Scientist: How does a nanobody grip a helix that mixes exposed hydrophobic side chains with charges of both signs? That is the problem on this minor tail protein.

The target sequence is: MASTNADRIAIAEFMAGRGNKITPHNGDPGTTGASRIGTLEGNTTWGAGSVAGTVATVVGSAVPFSIPANTTVSHYGMWNGSTFLRGYPMDNPITVGAAATSVDITPTVKYNAA

The starting nanobody is: EVQLVESGGGLVQAGGSLRLSCAASGFTISSAFMDWYRQAPGKQRVVVASIFLDDVTEYSNSVKGRFTISRDNAKNTVYLQMNSLKPEDTAVYYCAAYKRTGGPVKFETYWGQGTQVTVSS

In silico complex, binder last:
């Protein structure tokens, strides 16, 4: 435990601020942005960071995607333009049924200084 | 004008070491977050090391334990010490800086031109 709440928030905000492009994935993006669902992408607008306990959180605006039928959204990716930054699992993976459906992804960046 | 200039790349045999430098001008590195990225031939550019406020650092799993990012605020320079180099580390290495331009979370990204690192087997 080495950080004030202001430092925790600043670090989380810098992590989020690296990029705002969001992509839906049907598998773990790994270190390269693998398993993208088609060419779907959208941009989030990051909100101000907040802290609860030792965890700073930055939440982006919801990004809607038209997900093809019979497709699972299990993860999302975060990018700075064409540069892949990291992947995140969905809190609740979503499987789209027989018709294409709009699925919102609300991206979240967390920094935990235990 | 913000500029980042990488140096220190070159040819090295596997197991060797290199130290990359990223000299910054037009801004103070203590007010920015700094990354090192690399791009191998035919691959996407990926982050390998990051340095945040209070010298908090993060590394990709592929370089953790072998690479160390650091900075010298007096010289306005960020370093990447690369030890135990492998042929898989062959890439163009770029430094990047992220400077806050507004709120709540808006940053501008600055890139260097890159420095080539080639690790022979």
């Amino acid at each position: 435990m080495a950080s004030t709440n202001a430092d925790r928030i600043a670090i989380a905000e810098f992590m989020a601020g690296r990029g705002n492009k969001i992509t839906p994935h049907n598998g773990d993006p790994g270190t390269t942005g693998a398993s993208r669902i088609g060419t779907l992408e959208g941009n989030t607008t990051w909100g101000a960071g907040s802290v609860a306990g030792t965890v700073a959180t930055v939440v982006g605006s919801a990004v809607p995607f038209s997900i093809p039928a019979n497709t699972t959204v299990s993860h999302y990716g975060m990018w700075n333009g064409s540069t892949f930054l990291r992947g995140y699992p969905m809190d609740n993976p979503i499987t789209v049924g027989a018709a294409a459906t709009s699925v919102d992804i609300t991206p979240t960046v967390k920094y935990n200084a235990a | 004008e913000v500029q980042l200039v990488e140096s220190g790349g070159g040819l090295v045999q596997a197991g060797g070491s290199l130290r990359l430098s990223c000299a910054a001008s037009g801004f103070t590195i203590s007010s920015a977050f700094m990354d090192w990225y690399r791009q191998a031939p035919g691959k996407q550019r990926v982050v390998v090391a990051s340095i945040f406020l209070d010298d908090v650092t993060e590394y990709s799993n592929s370089v953790k334990g072998r690479f160390t990012i650091s900075r010298d605020n007096a010289k306005n320079t960020v370093y990447l010490q690369m030890n135990s180099l492998k042929p898989e580390d062959t890439a163009v290495y770029y430094c990047a800086a992220y400077k806050r331009t507004g709120g709540p979370v808006k940053f501008e990204t600055y890139w260097g031109q890159g420095t080539q690192v080639t690790v022979s087997s």

Colleague: It has to cover target I11, F14 and M15 while accommodating target D7, E13 and R18. All structures and outcomes here are predicted by computation rather than measured. Numbering is sequential, not an antibody scheme, and residues are the binder's unless marked as target.

Scientist: S50 in CDR2 hydrogen-bonds to target R18, and F107 in CDR3 lies against target E13, F14 and G17. What do S50P and F107V do together?

Colleague: The variant is far inferior by the score, with no reliable placement on the target. Losing either the hydroxyl or the ring could be responsible.

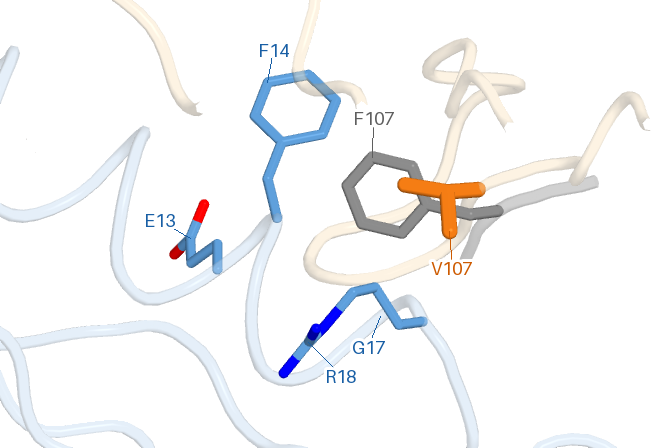
F107V beside target E13, F14, G17 and R18, with the old side chain gray, the new orange and the target blue. Throughout, dashed lines are the polar contacts of just the one model drawn; some don't hold up in repeat predictions, and the text doesn't count them.

Scientist: F33 in CDR1 touches target F14. What about F33I?

Colleague: By the score it is far inferior, and its docking is uncertain. Isoleucine branches next to the backbone, which may fit poorly here.

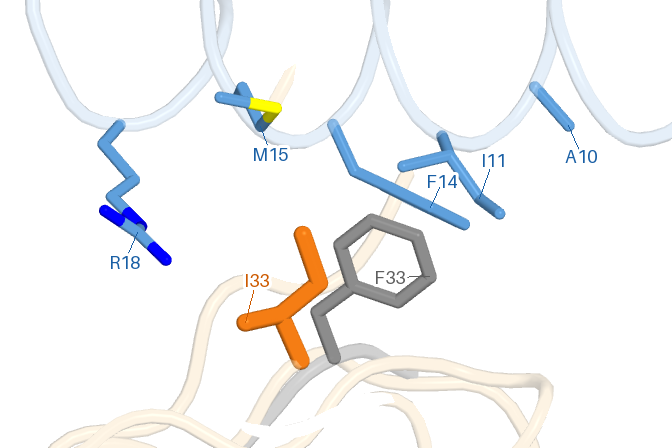
F33I with target I11, F14, M15 and R18.

Scientist: And S31K, at a CDR1 position without consistent target contact?

Colleague: The score is essentially level, so the start remains the working design. Contacts shift elsewhere, but lysine finds no steady partner either.

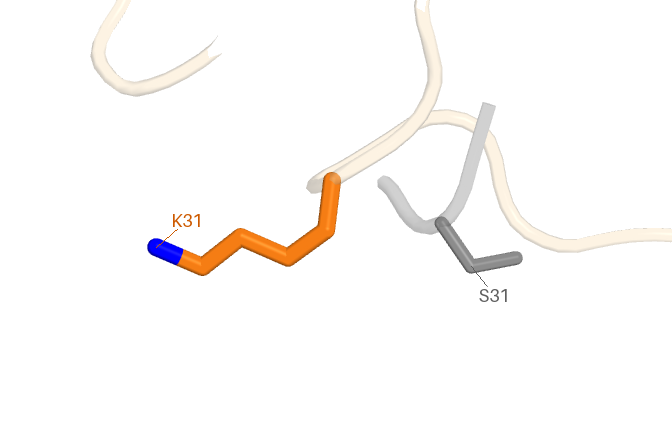
S31K, with no target residue near enough to draw.

Scientist: Y98 in CDR3 rests against target R18. How does Y98R fare?

Colleague: It is inferior by a wide margin. No dependable complex emerges, plausibly because the two arginines repel.

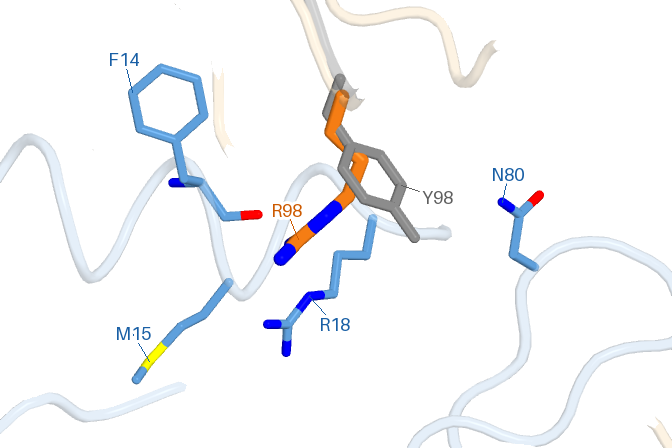
Y98R overlaid on the earlier design's pose, near target F14, M15, R18 and N80.

Scientist: In CDR2, F52 covers target I11 and M15, and L53 meets target F14. What happens with F52H plus L53G?

Colleague: That pair is inferior by the score, and its position is unresolved. Both substitutions remove hydrophobic surface, so either may contribute.

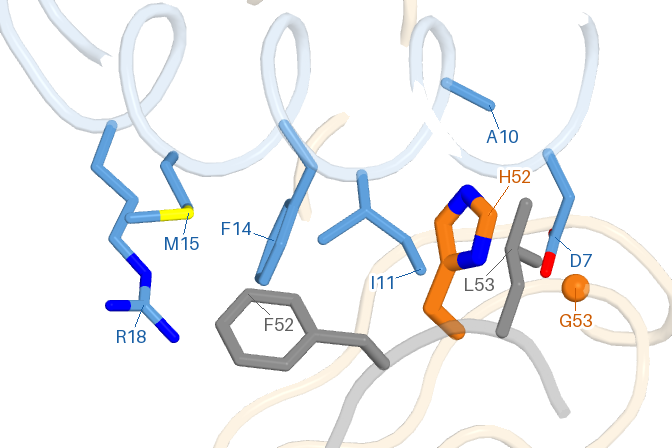
F52H and L53G with target I11, F14 and M15.

Scientist: What about F107I alone, replacing the ring over target E13, F14 and G17?

Colleague: Far inferior, without a trustworthy pose. Hydrophobicity alone seems insufficient; a flat ring may suit the space above the target's glycine.

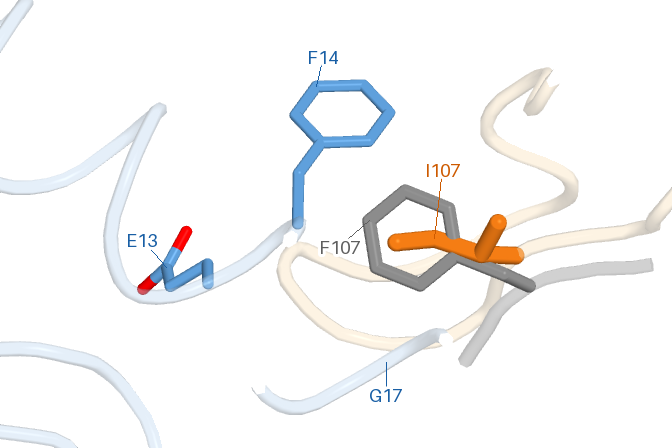
F107I with target E13, F14 and G17.

Scientist: Suppose the ring touching target F14 from CDR1 becomes an acid, F33D?

Colleague: The score marks it inferior. Its contacts cannot be assigned reliably, but a charge probably sits badly against the target's ring.

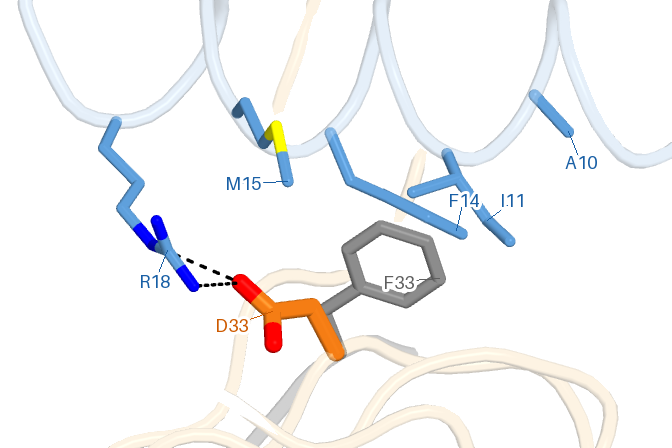
F33D near target F14, M15 and R18.

Scientist: And F33L, at that same contact with target F14?

Colleague: It is superior by the score and becomes the working design. L33 touches both target F14 and R18. Elsewhere, F52 gains target F14, L53 gains target D7, and framework Q44 gains target T32. Leucine may fit because it is nonpolar, smaller than phenylalanine and branched farther out than isoleucine.

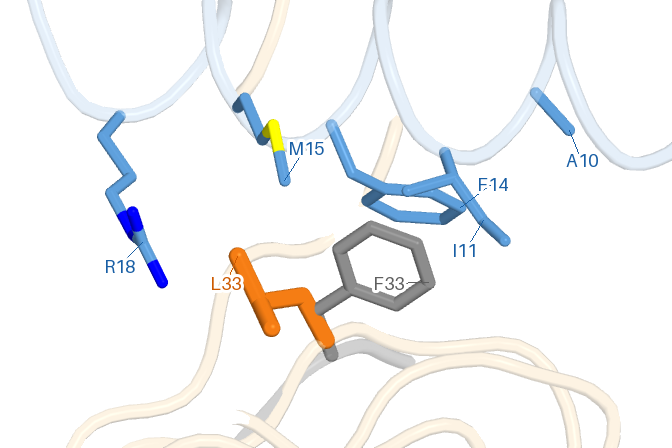
F33L near target I11, F14 and R18.

Scientist: Y98 leans on target R18, while T109 in CDR3 hydrogen-bonds to target N80. What of Y98F with T109H?

Colleague: This variant is superior, and both substitutions carry forward. F98 stays against target R18, while H109 bonds to target N80 and the backbone of target G17. Framework R45 gains contact with target T83 and a backbone bond to target F84, as Q44 leaves target T32. The added bonds may help, but neither substitution can be credited alone.

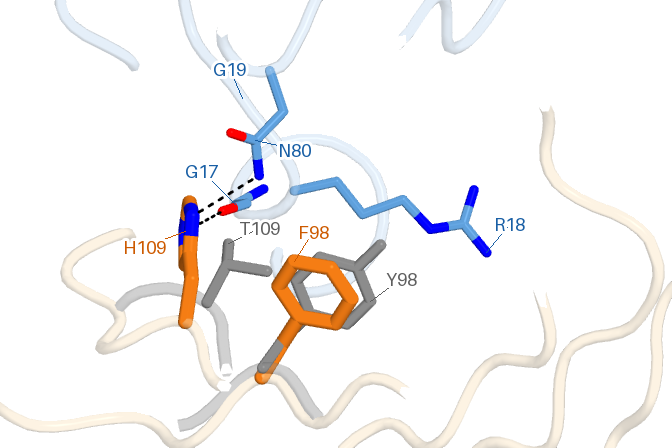
Y98F and T109H with target G17, R18 and N80.

Scientist: R100 in CDR3 forms a salt bridge with target E13. How does R100L compare?

Colleague: It is far inferior to the working design, with no settled pose. Leucine cannot replace the charge pair, which likely anchors the loop.

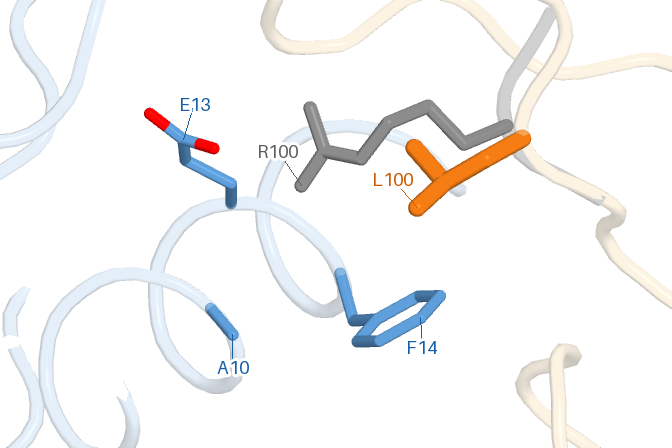
R100L with target A10, E13 and F14.

Scientist: P104, also in CDR3, sits against target A48. What does P104E do?

Colleague: It comes out inferior. Glutamate makes no lasting contact, V105 loses target A16, and R45 loses its bond to target F84. Proline's rigidity may help shape the loop.

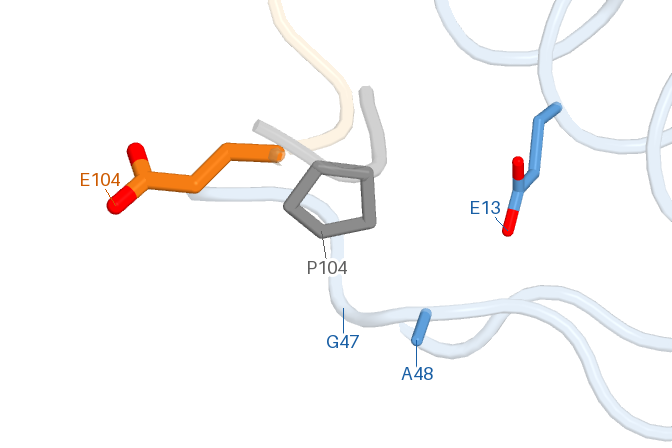
P104E with target E13, G47 and A48.

Scientist: F98 now contacts target R18. What about F98L?

Colleague: Superior by the score, so the working design takes L98. It reaches target F14 and G17 as well as R18, and L53 gains target A10. Better nesting against the helix apparently outweighs R45 losing target T83 and F84, and H109 losing its bond to target N80.

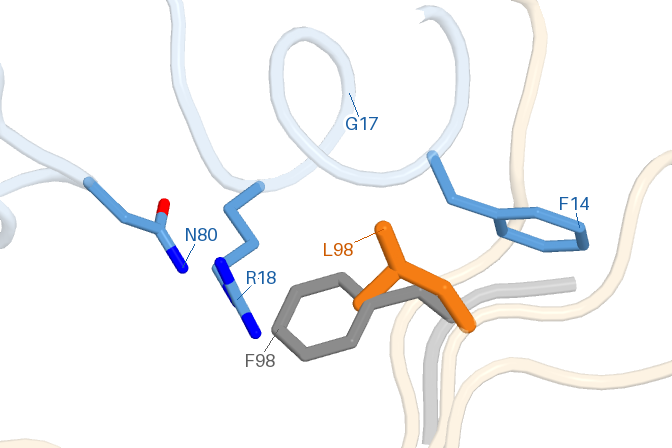
F98L with target F14, G17, R18 and N80.

Scientist: With that leucine across target F14, G17 and R18, how does L98V do?

Colleague: That variant is inferior. Valine keeps target F14 and R18 but misses G17, and V105 loses target A16. The shorter side chain probably lacks the reach.

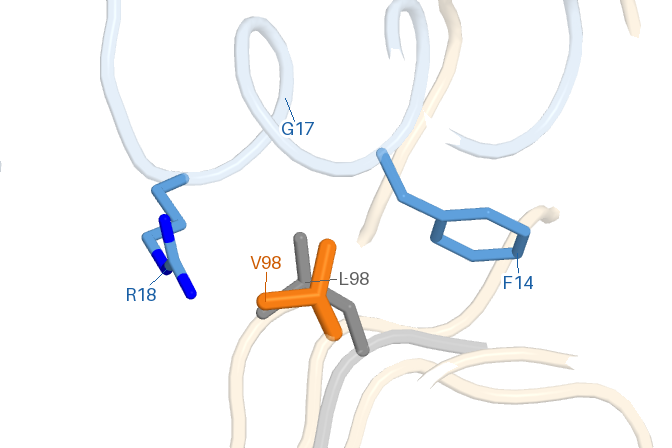
L98V with target F14, G17 and R18.

Scientist: L33 touches target F14 and R18; H109 bonds to target G17's backbone and rests on target R18. What about L33I plus H109L?

Colleague: The result is far inferior by the score, with no credible docking. Leucine cannot make histidine's hydrogen bond, but isoleucine at 33 fares badly in the starting design too, so the blame cannot be divided.

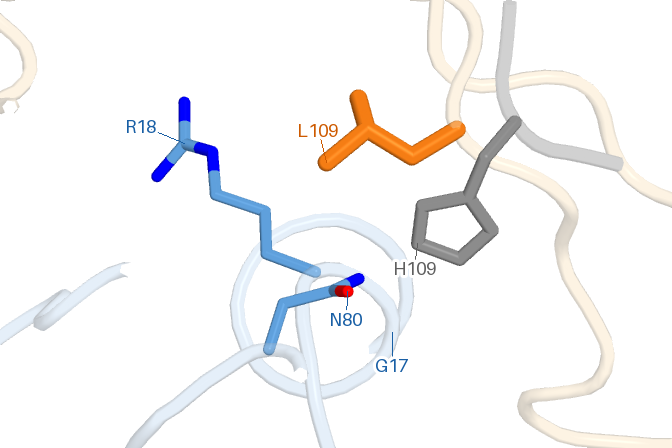
H109L with target G17, R18 and N80.

Scientist: S31 now just grazes target F14. And S31M?

Colleague: The score is about unchanged, and S31 stays. Methionine also only brushes that ring, suggesting a peripheral position.

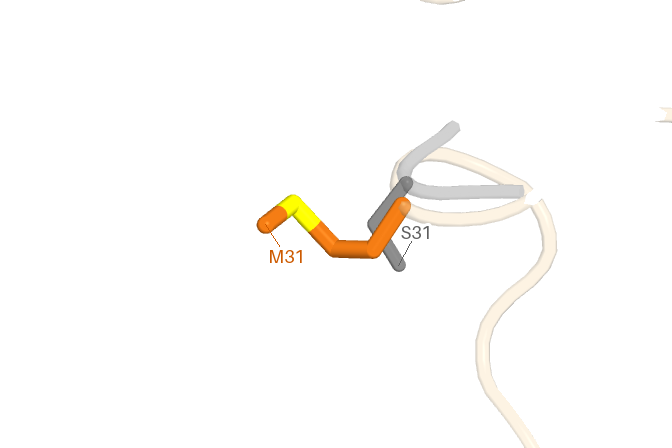
S31M, with no target residue close enough to show.

Scientist: F52 covers target I11, F14 and M15, while D54 in CDR2 sits near the like charge of target D7. What do F52I and D54P give?

Colleague: A far inferior variant. I52 keeps target I11 and F14 but loses M15, P54 has no stable contact, and L53 loses target A10. Reduced packing or a proline-constrained loop could outweigh any relief from repulsion.

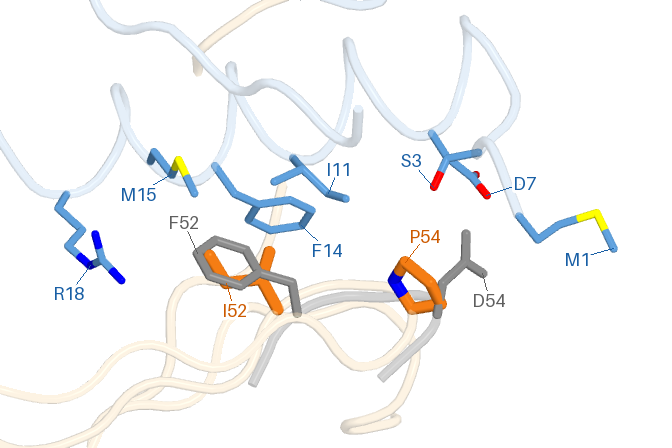
F52I and D54P with target D7, I11, F14 and M15.

Scientist: What if only that acid near target D7 changes, as D54Y?

Colleague: By the score, it is inferior. Tyrosine touches and hydrogen-bonds to target D7, and R45 regains target T83, but L53 loses target D7, A10 and I11. The new bond seems to come at its neighbour's expense.

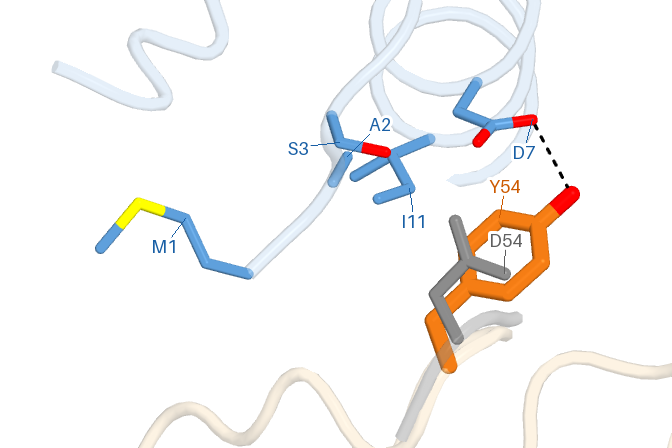
D54Y with target S3, D7 and I11.

Scientist: L53 spans target D7, A10, I11 and F14, and nearby V56 meets target M1, I11 and Y111. How about L53M with V56L?

Colleague: The pair is inferior to the working design. M53 loses target D7 and L56 loses target M1, while their other contacts persist. Both remain hydrophobic, so shape is the likelier issue.

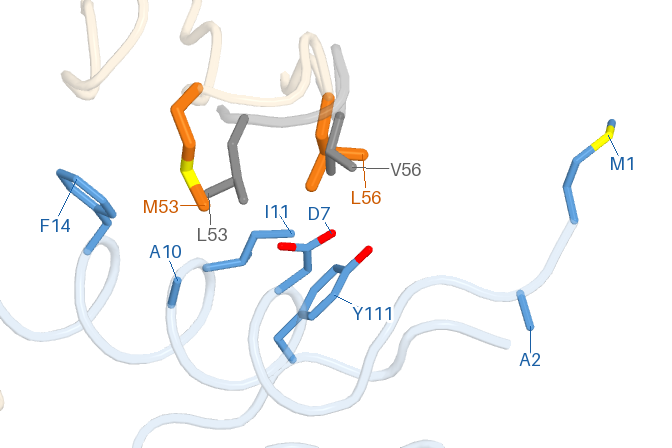
L53M and V56L with target M1, D7, I11, F14 and Y111.

Scientist: Which design is best overall?

Colleague: The one carrying F33L, Y98L and T109H. It is far superior to the start by the score, and its interface is predicted with confidence.

Its sequence is: EVQLVESGGGLVQAGGSLRLSCAASGFTISSALMDWYRQAPGKQRVVVASIFLDDVTEYSNSVKGRFTISRDNAKNTVYLQMNSLKPEDTAVYYCAALKRTGGPVKFEHYWGQGTQVTVSS

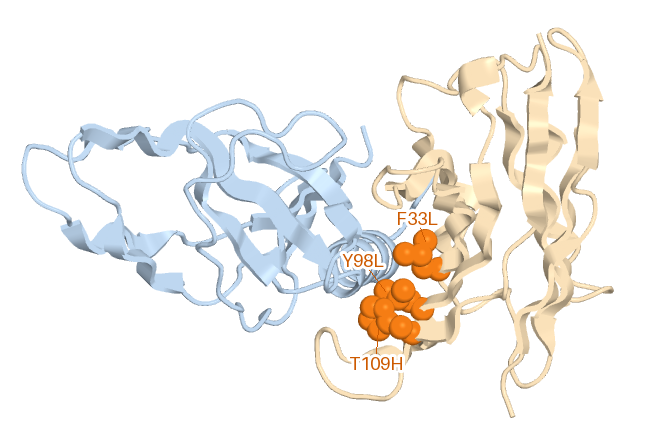
The whole final complex, with the target pale blue, the binder pale orange and the side chains of F33L, Y98L and T109H as orange spheres.

Scientist: What does this target want from a binder?

Colleague: The predictions favor closely fitted hydrophobic cover around target F14: leucines at 33 and 98, which also touch target R18, and phenylalanine at 107. They favor keeping F52, L53 and V56 around target I11, and H109 bonded to target G17's backbone, though that evidence comes from paired substitutions.

In the preferred model, R100 pairs with target E13, D35 and S50 engage target R18, and P104 rests on target A48. Position 31 tolerates both replacements tried.

The predictions argue against isoleucine or aspartate at 33, arginine or valine at 98, and giving up the ring at 107, the charge at 100 or the proline at 104. They also disfavor trading neighbouring packing for a hydrogen bond at 54. Against this helix, a side chain's shape and reach appear to matter as much as its hydrophobicity.